# Side-chain changes in a minibinder against a Streptomyces tRNA ribosyltransferase

The target was S-adenosylmethionine tRNA ribosyltransferase from Streptomyces, possibly a single domain of it: MTGRHLEQAILNLLERRGPTATICPSDAARAVYQGDDDGWRDLMEPTRRAARRLVATGEVEVTRGGRAVDPAGARGPVRIRRARRPTTRADGASA

The starting design was an 84-residue minibinder: MIEKLVKEFLKSKEYKKFKKEDKKRAKKFKKLAKKVLKAKSIKELYDLYIEMNELYRDIPPINGDPELENFMDRLWDLKAKRIQ

In silico complex, binder last:
Amino acid sequence: MTGRHLEQAILNLLERRGPTATICPSDAARAVYQGDDDGWRDLMEPTRRAARRLVATGEVEVTRGGRAVDPAGARGPVRIRRARRPTTRADGASA
Amino acid sequence: MIEKLVKEFLKSKEYKKFKKEDKKRAKKFKKLAKKVLKAKSIKELYDLYIEMNELYRDIPPINGDPELENFMDRLWDLKAKRIQ
């Protein structure tokens, strides 16, 4: 359940902020977390996993410096944005 | 080197644009960027990055600016390396 909430939070935040927006994974973790303390930090790894699943489906990209990166190799904070081209699952003709 | 990175960003078009959009938040962003220079742990550094993100994340012309995001990434990379 938490993984689906985090995926939805990522997608909802991107939708609300517009097509050129980026978000920090902590934005999604904090949106899902129900508390005033720093417990949202425990949602950071699940949030990164949720972002990776959305990358795999082609719905989002993970970026550094405004350029898409392989999430597995990223070192340091990343941003998440909407994918800029169709997914291979939805359009098998794309190169 | 990291001090020069911060100094150069504070003179940049991107920071001036941020100031134009919200002077109070840009001033706080500047304060936090300088505080990064004194951070002593990865946890403290990350907390500062979260605070900095909060200042611009809902400002459309600033959020998503590739030069601002590059500054944030370079600042992290240089500081995290010195903390290790």

The target site was rich in arginine. Its helices supplied R17, D27, R30 and R41, a strand supplied R79, and its loops included A21, T22, R64, G65, G76 and P77. The binder faced it with helix 4, helix 5 and the loop between them.

All structures and binding effects described here were computed, not measured. Each variant was made from the best design so far, the incumbent, and compared with it.

## 1. N53S

With N53S, the predicted association with the target deteriorated. N53, on binder helix 4, had hydrogen-bonded to target D27 and R79, and the variant could not be placed reliably. An amide can donate and accept hydrogen bonds at once, and the shorter serine probably could not span both partners.

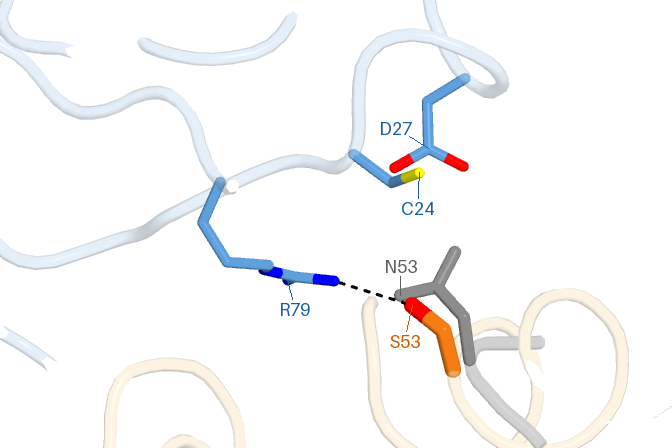
N53S beside target C24, D27 and R79, with the old side chain gray, the new one orange and target residues blue. Throughout, dashed lines are the polar contacts of just the one model drawn; the text follows the consensus of the predictions, so the two can differ.

## 2. E54K

The computed outcome of E54K for target engagement was a loss. E54, also on helix 4, had formed a salt bridge with target R30. The variant had no dependable binding geometry, plausibly because charge reversal turned that attraction into repulsion.

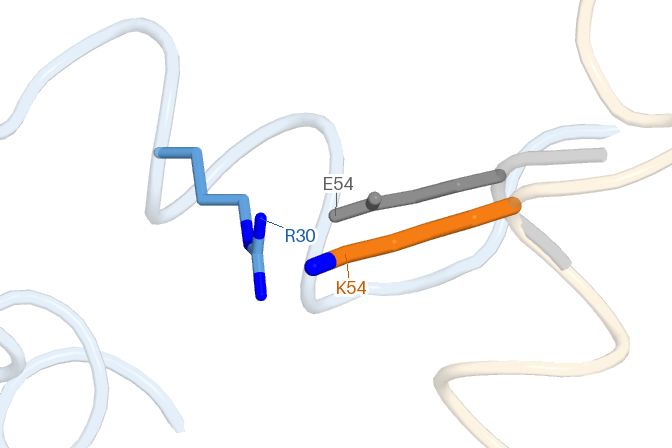
E54K near target R30.

## 3. W76Y

The W76Y variant was predicted to bind about as strongly as the incumbent. On binder helix 5, tryptophan had rested against target G76 and P77. Tyrosine kept only the proline contact, suggesting that the smaller ring covered what mattered.

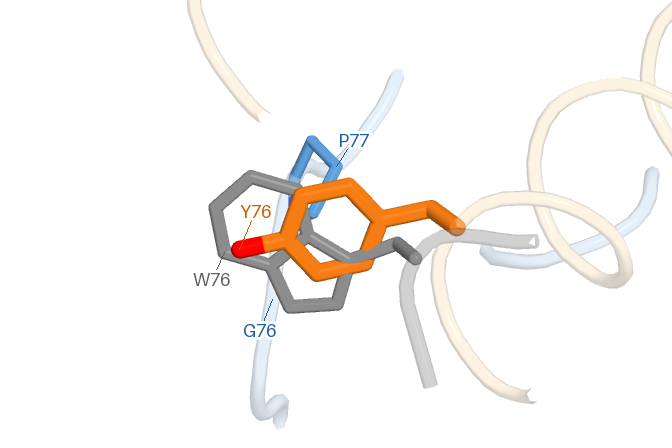
W76Y near target G76 and P77.

## 4. D77E

With D77E, the modelled association weakened. Binder D77, on helix 5, had made a salt bridge with target R64, and the variant settled into no trustworthy pose. Since glutamate preserves the charge, its extra methylene may have misplaced the carboxylate.

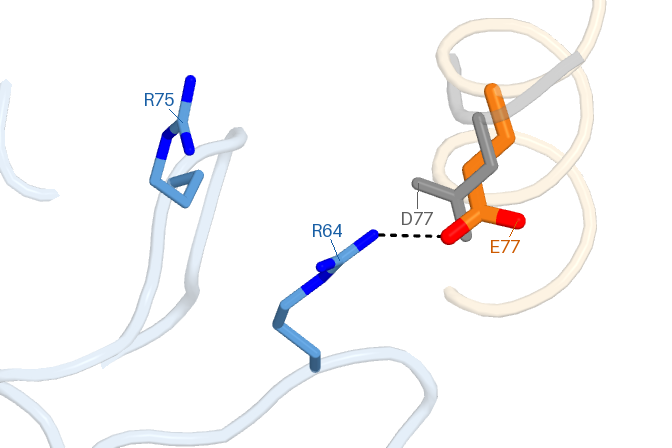
D77E near target R64 and R75.

## 5. E69H+W76T

E69H+W76T left predicted engagement essentially unchanged. E69, on helix 5, had hydrogen-bonded to target T22 and lain against T22 and R79. Histidine instead touched target A21 and T22 and bonded to the T22 backbone. Threonine at binder position 76 retained target P77 but not G76.

The binder also shifted. Its Y46, Y49 and R57 gained contact with target P77, C24 and R30, respectively, and R57 moved away from the like charge of target R17. Binder D47 lost its salt bridge to target R41, and N53 its bond to target R79. These gains and losses may have cancelled, and neither change could be judged alone.

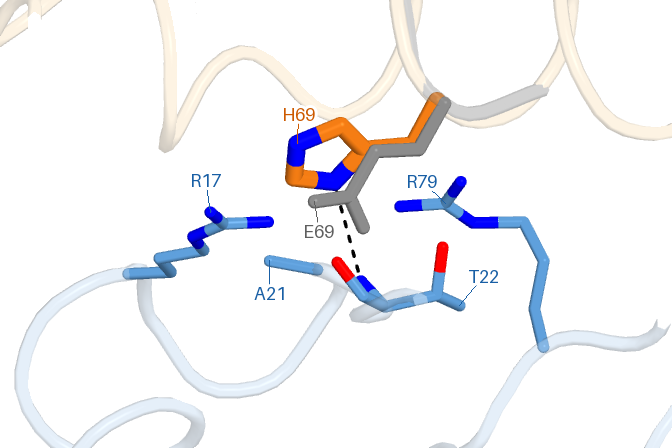
E69H near target R17, A21, T22 and R79, with the old binder laid onto the new pose.

## 6. D73E

The D73E variant was expected to bind about as well as the incumbent. D73, on helix 5, had lain against target R64 and G65, with a salt bridge to R64, a hydrogen bond from its own backbone to R64, and another to the G65 backbone. Glutamate kept only the R64 packing and the G65 bond, so this salt bridge appeared dispensable.

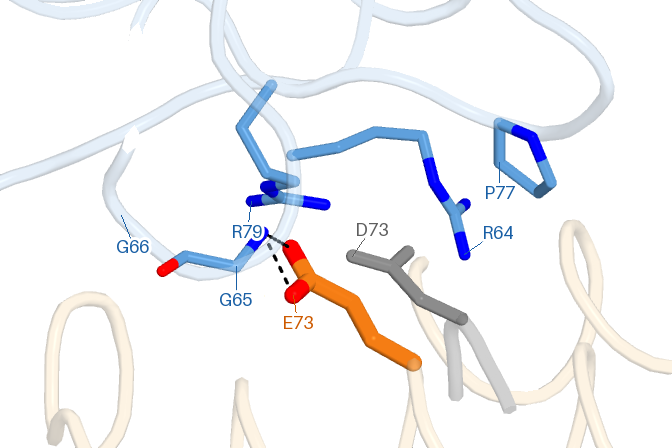
D73E near target R64, G65 and G66.

## 7. D73T

With D73T, the predicted association improved. Like glutamate, threonine gave up the salt bridge and backbone bond to target R64 and kept the hydrogen bond to G65. Unlike glutamate, it stayed snug against both residues. A compact, neutral side chain may have fitted this loop while costing less to desolvate than aspartate. D73T was carried forward.

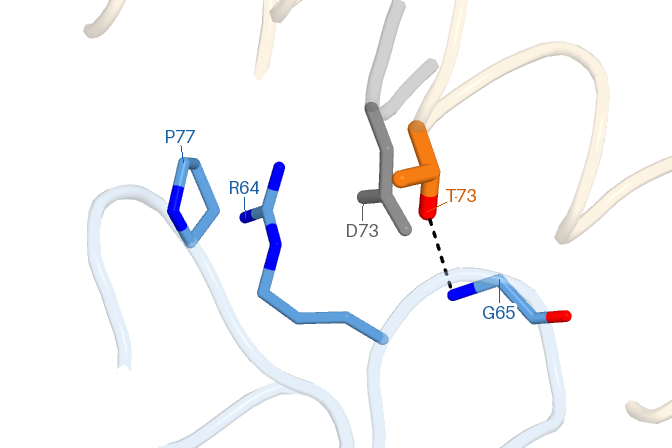
D73T near target R64, G65 and P77.

## 8. E69F

The computed outcome of E69F was a large loss of engagement. Glutamate had hydrogen-bonded to target T22 and nestled against T22 and R79, whereas the variant yielded no credible complex. A bulky ring with no hydrogen-bonding group probably suited this polar spot poorly.

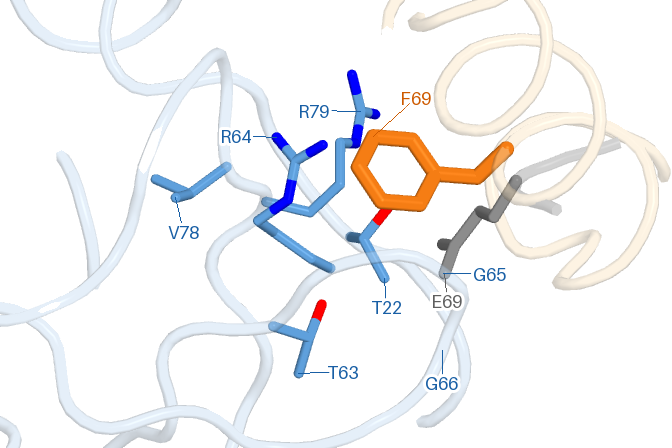
E69F near target T22, R64, G65 and R79, with the variant laid onto the earlier design's pose.

## 9. E69V+D77P

The E69V+D77P variant was predicted to bind far less strongly than the incumbent. Its placement was unreliable. Valine could not reproduce the hydrogen bond to target T22, while proline removed the charge paired with target R64 and may have distorted helix 5. Either change could have been responsible.

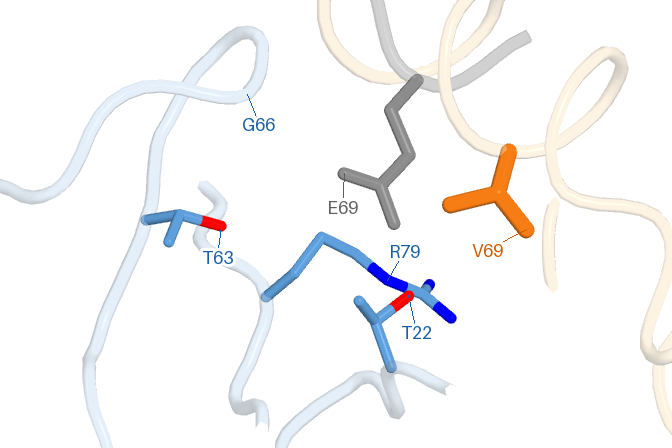
E69V near target T22, T63, G66 and R79.

## 10. W76Y

With W76Y, now alongside D73T, the modelled association held. Tryptophan and tyrosine both leaned on target P77, and binder Y46 also reached that proline in the variant. The larger ring again appeared unnecessary, but the incumbent kept its tryptophan.

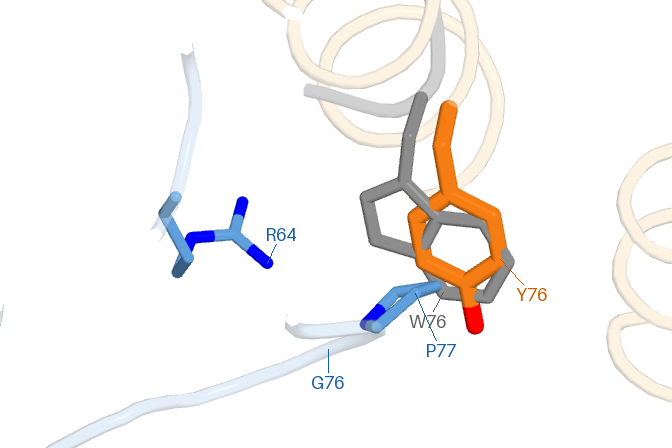
W76Y near target R64, G76 and P77.

## 11. Y46W+N53S

The predicted outcome of Y46W+N53S was a loss. On helix 4, Y46 had only grazed target R41 and M44, whereas tryptophan lay against target G76 and P77. Serine kept the hydrogen bond to target R79 but lost that to D27. Binder D58 gained a salt bridge with target R17, and binder W76 met target G76. N53S had been unfavorable alone, making it the likelier cause, though Y46W was never isolated.

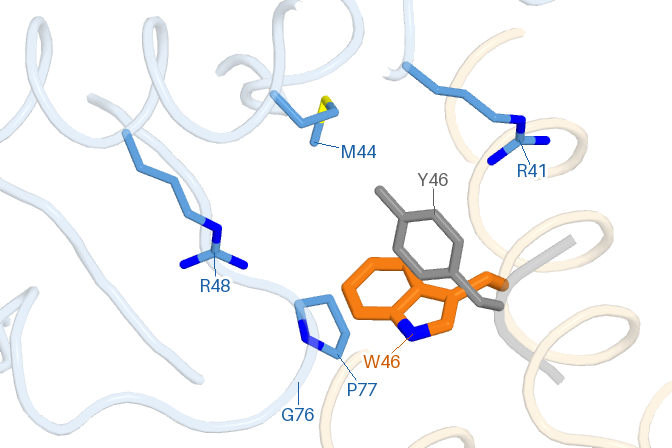
Y46W near target R41, M44, G76 and P77.

## 12. R57K

The R57K variant was computed to bind about as strongly as the incumbent. R57, in the binder loop, had lain along target R17, bonded to it through its own backbone and formed a salt bridge with target D27, despite the nearby positive charges of R17 and R30. Lysine kept the R17 packing but lost both polar links, while binder E54 moved against target R30 and nearer D27. A long, basic side chain apparently sufficed.

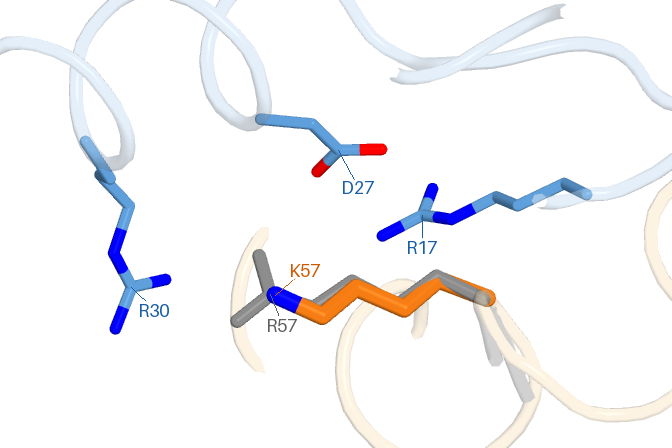
R57K among target R17, D27 and R30.

## 13. E54D+N63S

With E54D+N63S, the predicted association deteriorated. Aspartate preserved the salt bridge to target R30 but sat near the like charge of target D27. In the binder loop, N63 had rested on target A21, while serine merely brushed R17, A21 and T22. This variant alone could not distinguish charge repulsion from lost loop contact as the cause.

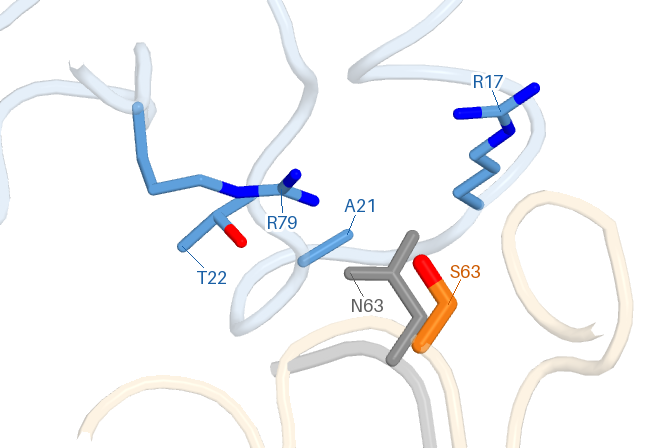
N63S near target R17, A21, T22 and R79.

## 14. R57I

The modelled outcome of R57I for engagement was a loss. Isoleucine touched target R17, I23 and D27 but lacked arginine's salt bridge and backbone bond. New contacts from binder D58 to target R17 and binder W76 to target G76 did not compensate. Lysine had lost the same polar links without penalty, so a branched, nonpolar group beside charged residues was a likelier problem.

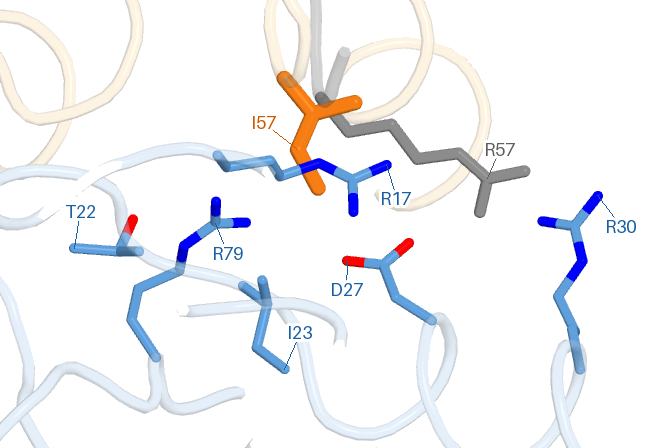
R57I near target R17, I23, D27 and R30.

## 15. M1S+N70E

The M1S+N70E variant was predicted to bind more strongly than the incumbent. Neither residue at binder position 1 made steady contact, and position 70, on helix 5, only skimmed target G65 before and after. Binder W76 gained contact with target G76, but the contacts offered little explanation. Added negative charge may have complemented the basic site, although neither change was tested alone. Both were carried forward.

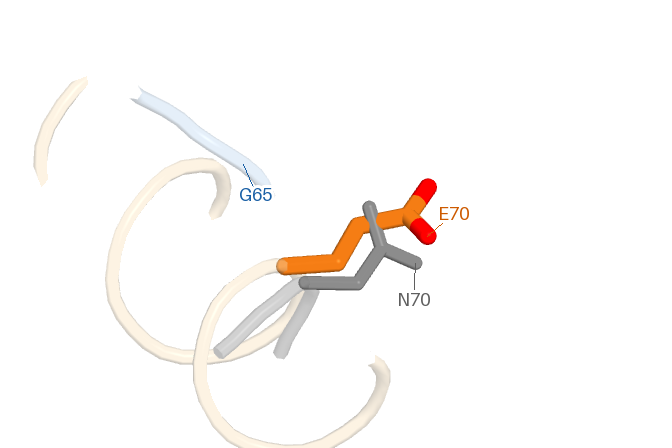
N70E near target G65.

## 16. R57A

With R57A, the computed association weakened. Alanine kept the backbone hydrogen bond to target R17 but lost the side-chain contact with it and the salt bridge to target D27. Binder E54 gained contact with target R30. Together with the lysine and isoleucine results, this suggested a need for both length and a positive tip.

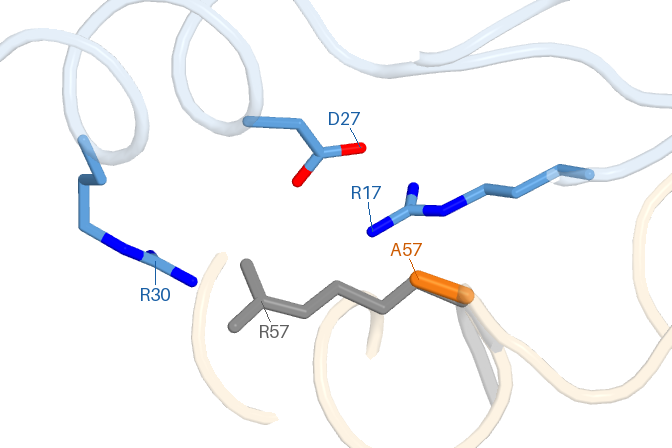
R57A near target R17, D27 and R30.

## 17. E54D

The predicted outcome of E54D alone was an improvement. Aspartate retained the salt bridge to target R30 despite approaching target D27. The contacts did not explain the gain, though a shorter side chain may lose less freedom on pairing. The result also pointed to N63S as the liability in variant 13, with the caveat that the background had since changed. E54D was carried forward.

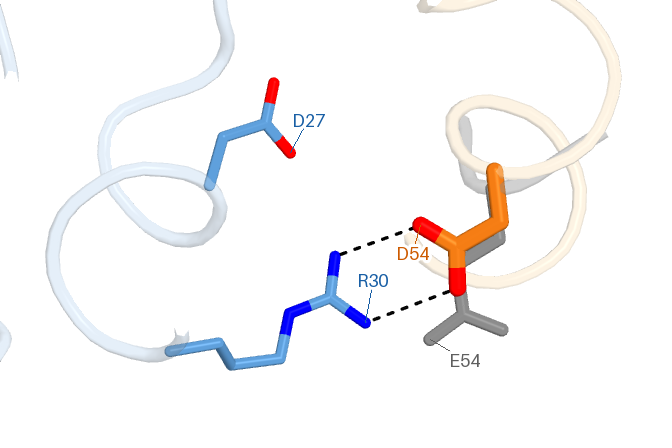
E54D near target D27 and R30.

## 18. E69N

The E69N variant was expected to bind far less strongly than the incumbent. Asparagine still hydrogen-bonded to target T22 but no longer lay against it. Binder N63 also lost its side-chain bonds to T22, gaining one through its backbone instead. A hydrogen bond alone thus seemed insufficient at position 69, where glutamate and histidine had both also fitted closely against T22.

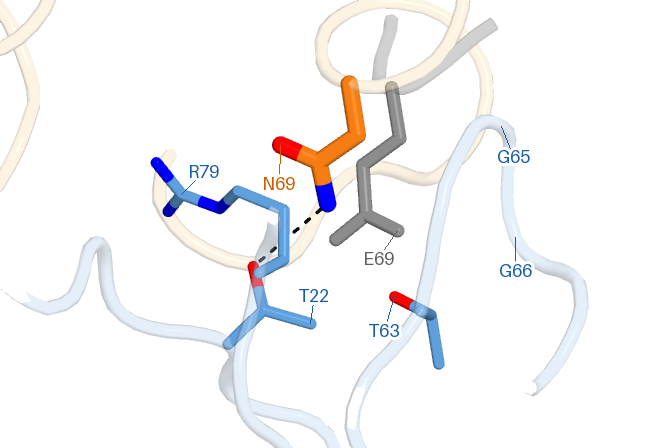
E69N near target T22, T63, G65 and R79.

## The final design

The best design was variant 17, which carried M1S+E54D+N70E+D73T. It was predicted to bind far better than the start, with a confidently modelled interface.

Its sequence was: SIEKLVKEFLKSKEYKKFKKEDKKRAKKFKKLAKKVLKAKSIKELYDLYIEMNDLYRDIPPINGDPELEEFMTRLWDLKAKRIQ

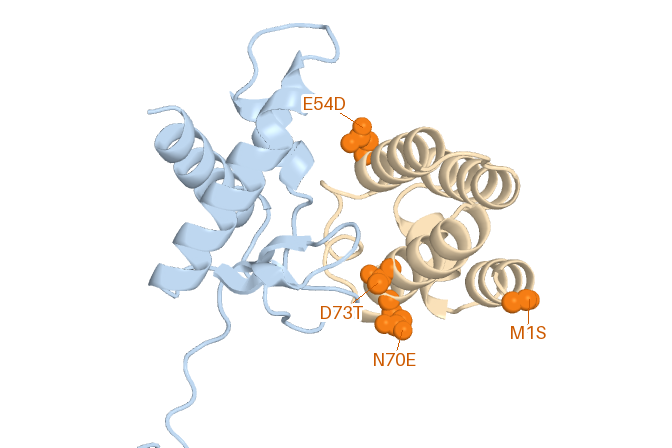
The final complex, with the target pale blue, the binder pale orange and side chains differing from the start as orange spheres.

## What the target wants from a binder

The predictions favored precisely sized polar side chains. On binder helix 4, these were asparagine at 53, bridging target D27 and R79, and an acid at 54, preferably aspartate, facing target R30. In the loop, position 57 favored arginine or lysine along target R17, and indirect evidence supported asparagine at 63 beside target A21 and T22.

On helix 5, the predictions favored glutamate at 69 against target T22, threonine at 73 against target R64 and G65, and aspartate at 77 paired with R64. Position 76 accepted either tryptophan or tyrosine over target P77. Binder D47 and Y49 also met target R41 and P77, respectively, but were never varied, and serine at 1 and glutamate at 70 were supported only as a pair.

The changes to avoid, by these predictions, were serine at 53, a positive charge at 54, small or nonpolar residues at 57, glutamate at 77 and, above all, phenylalanine or asparagine at 69. Even on this arginine-rich surface, reach and fit appeared to matter as much as charge.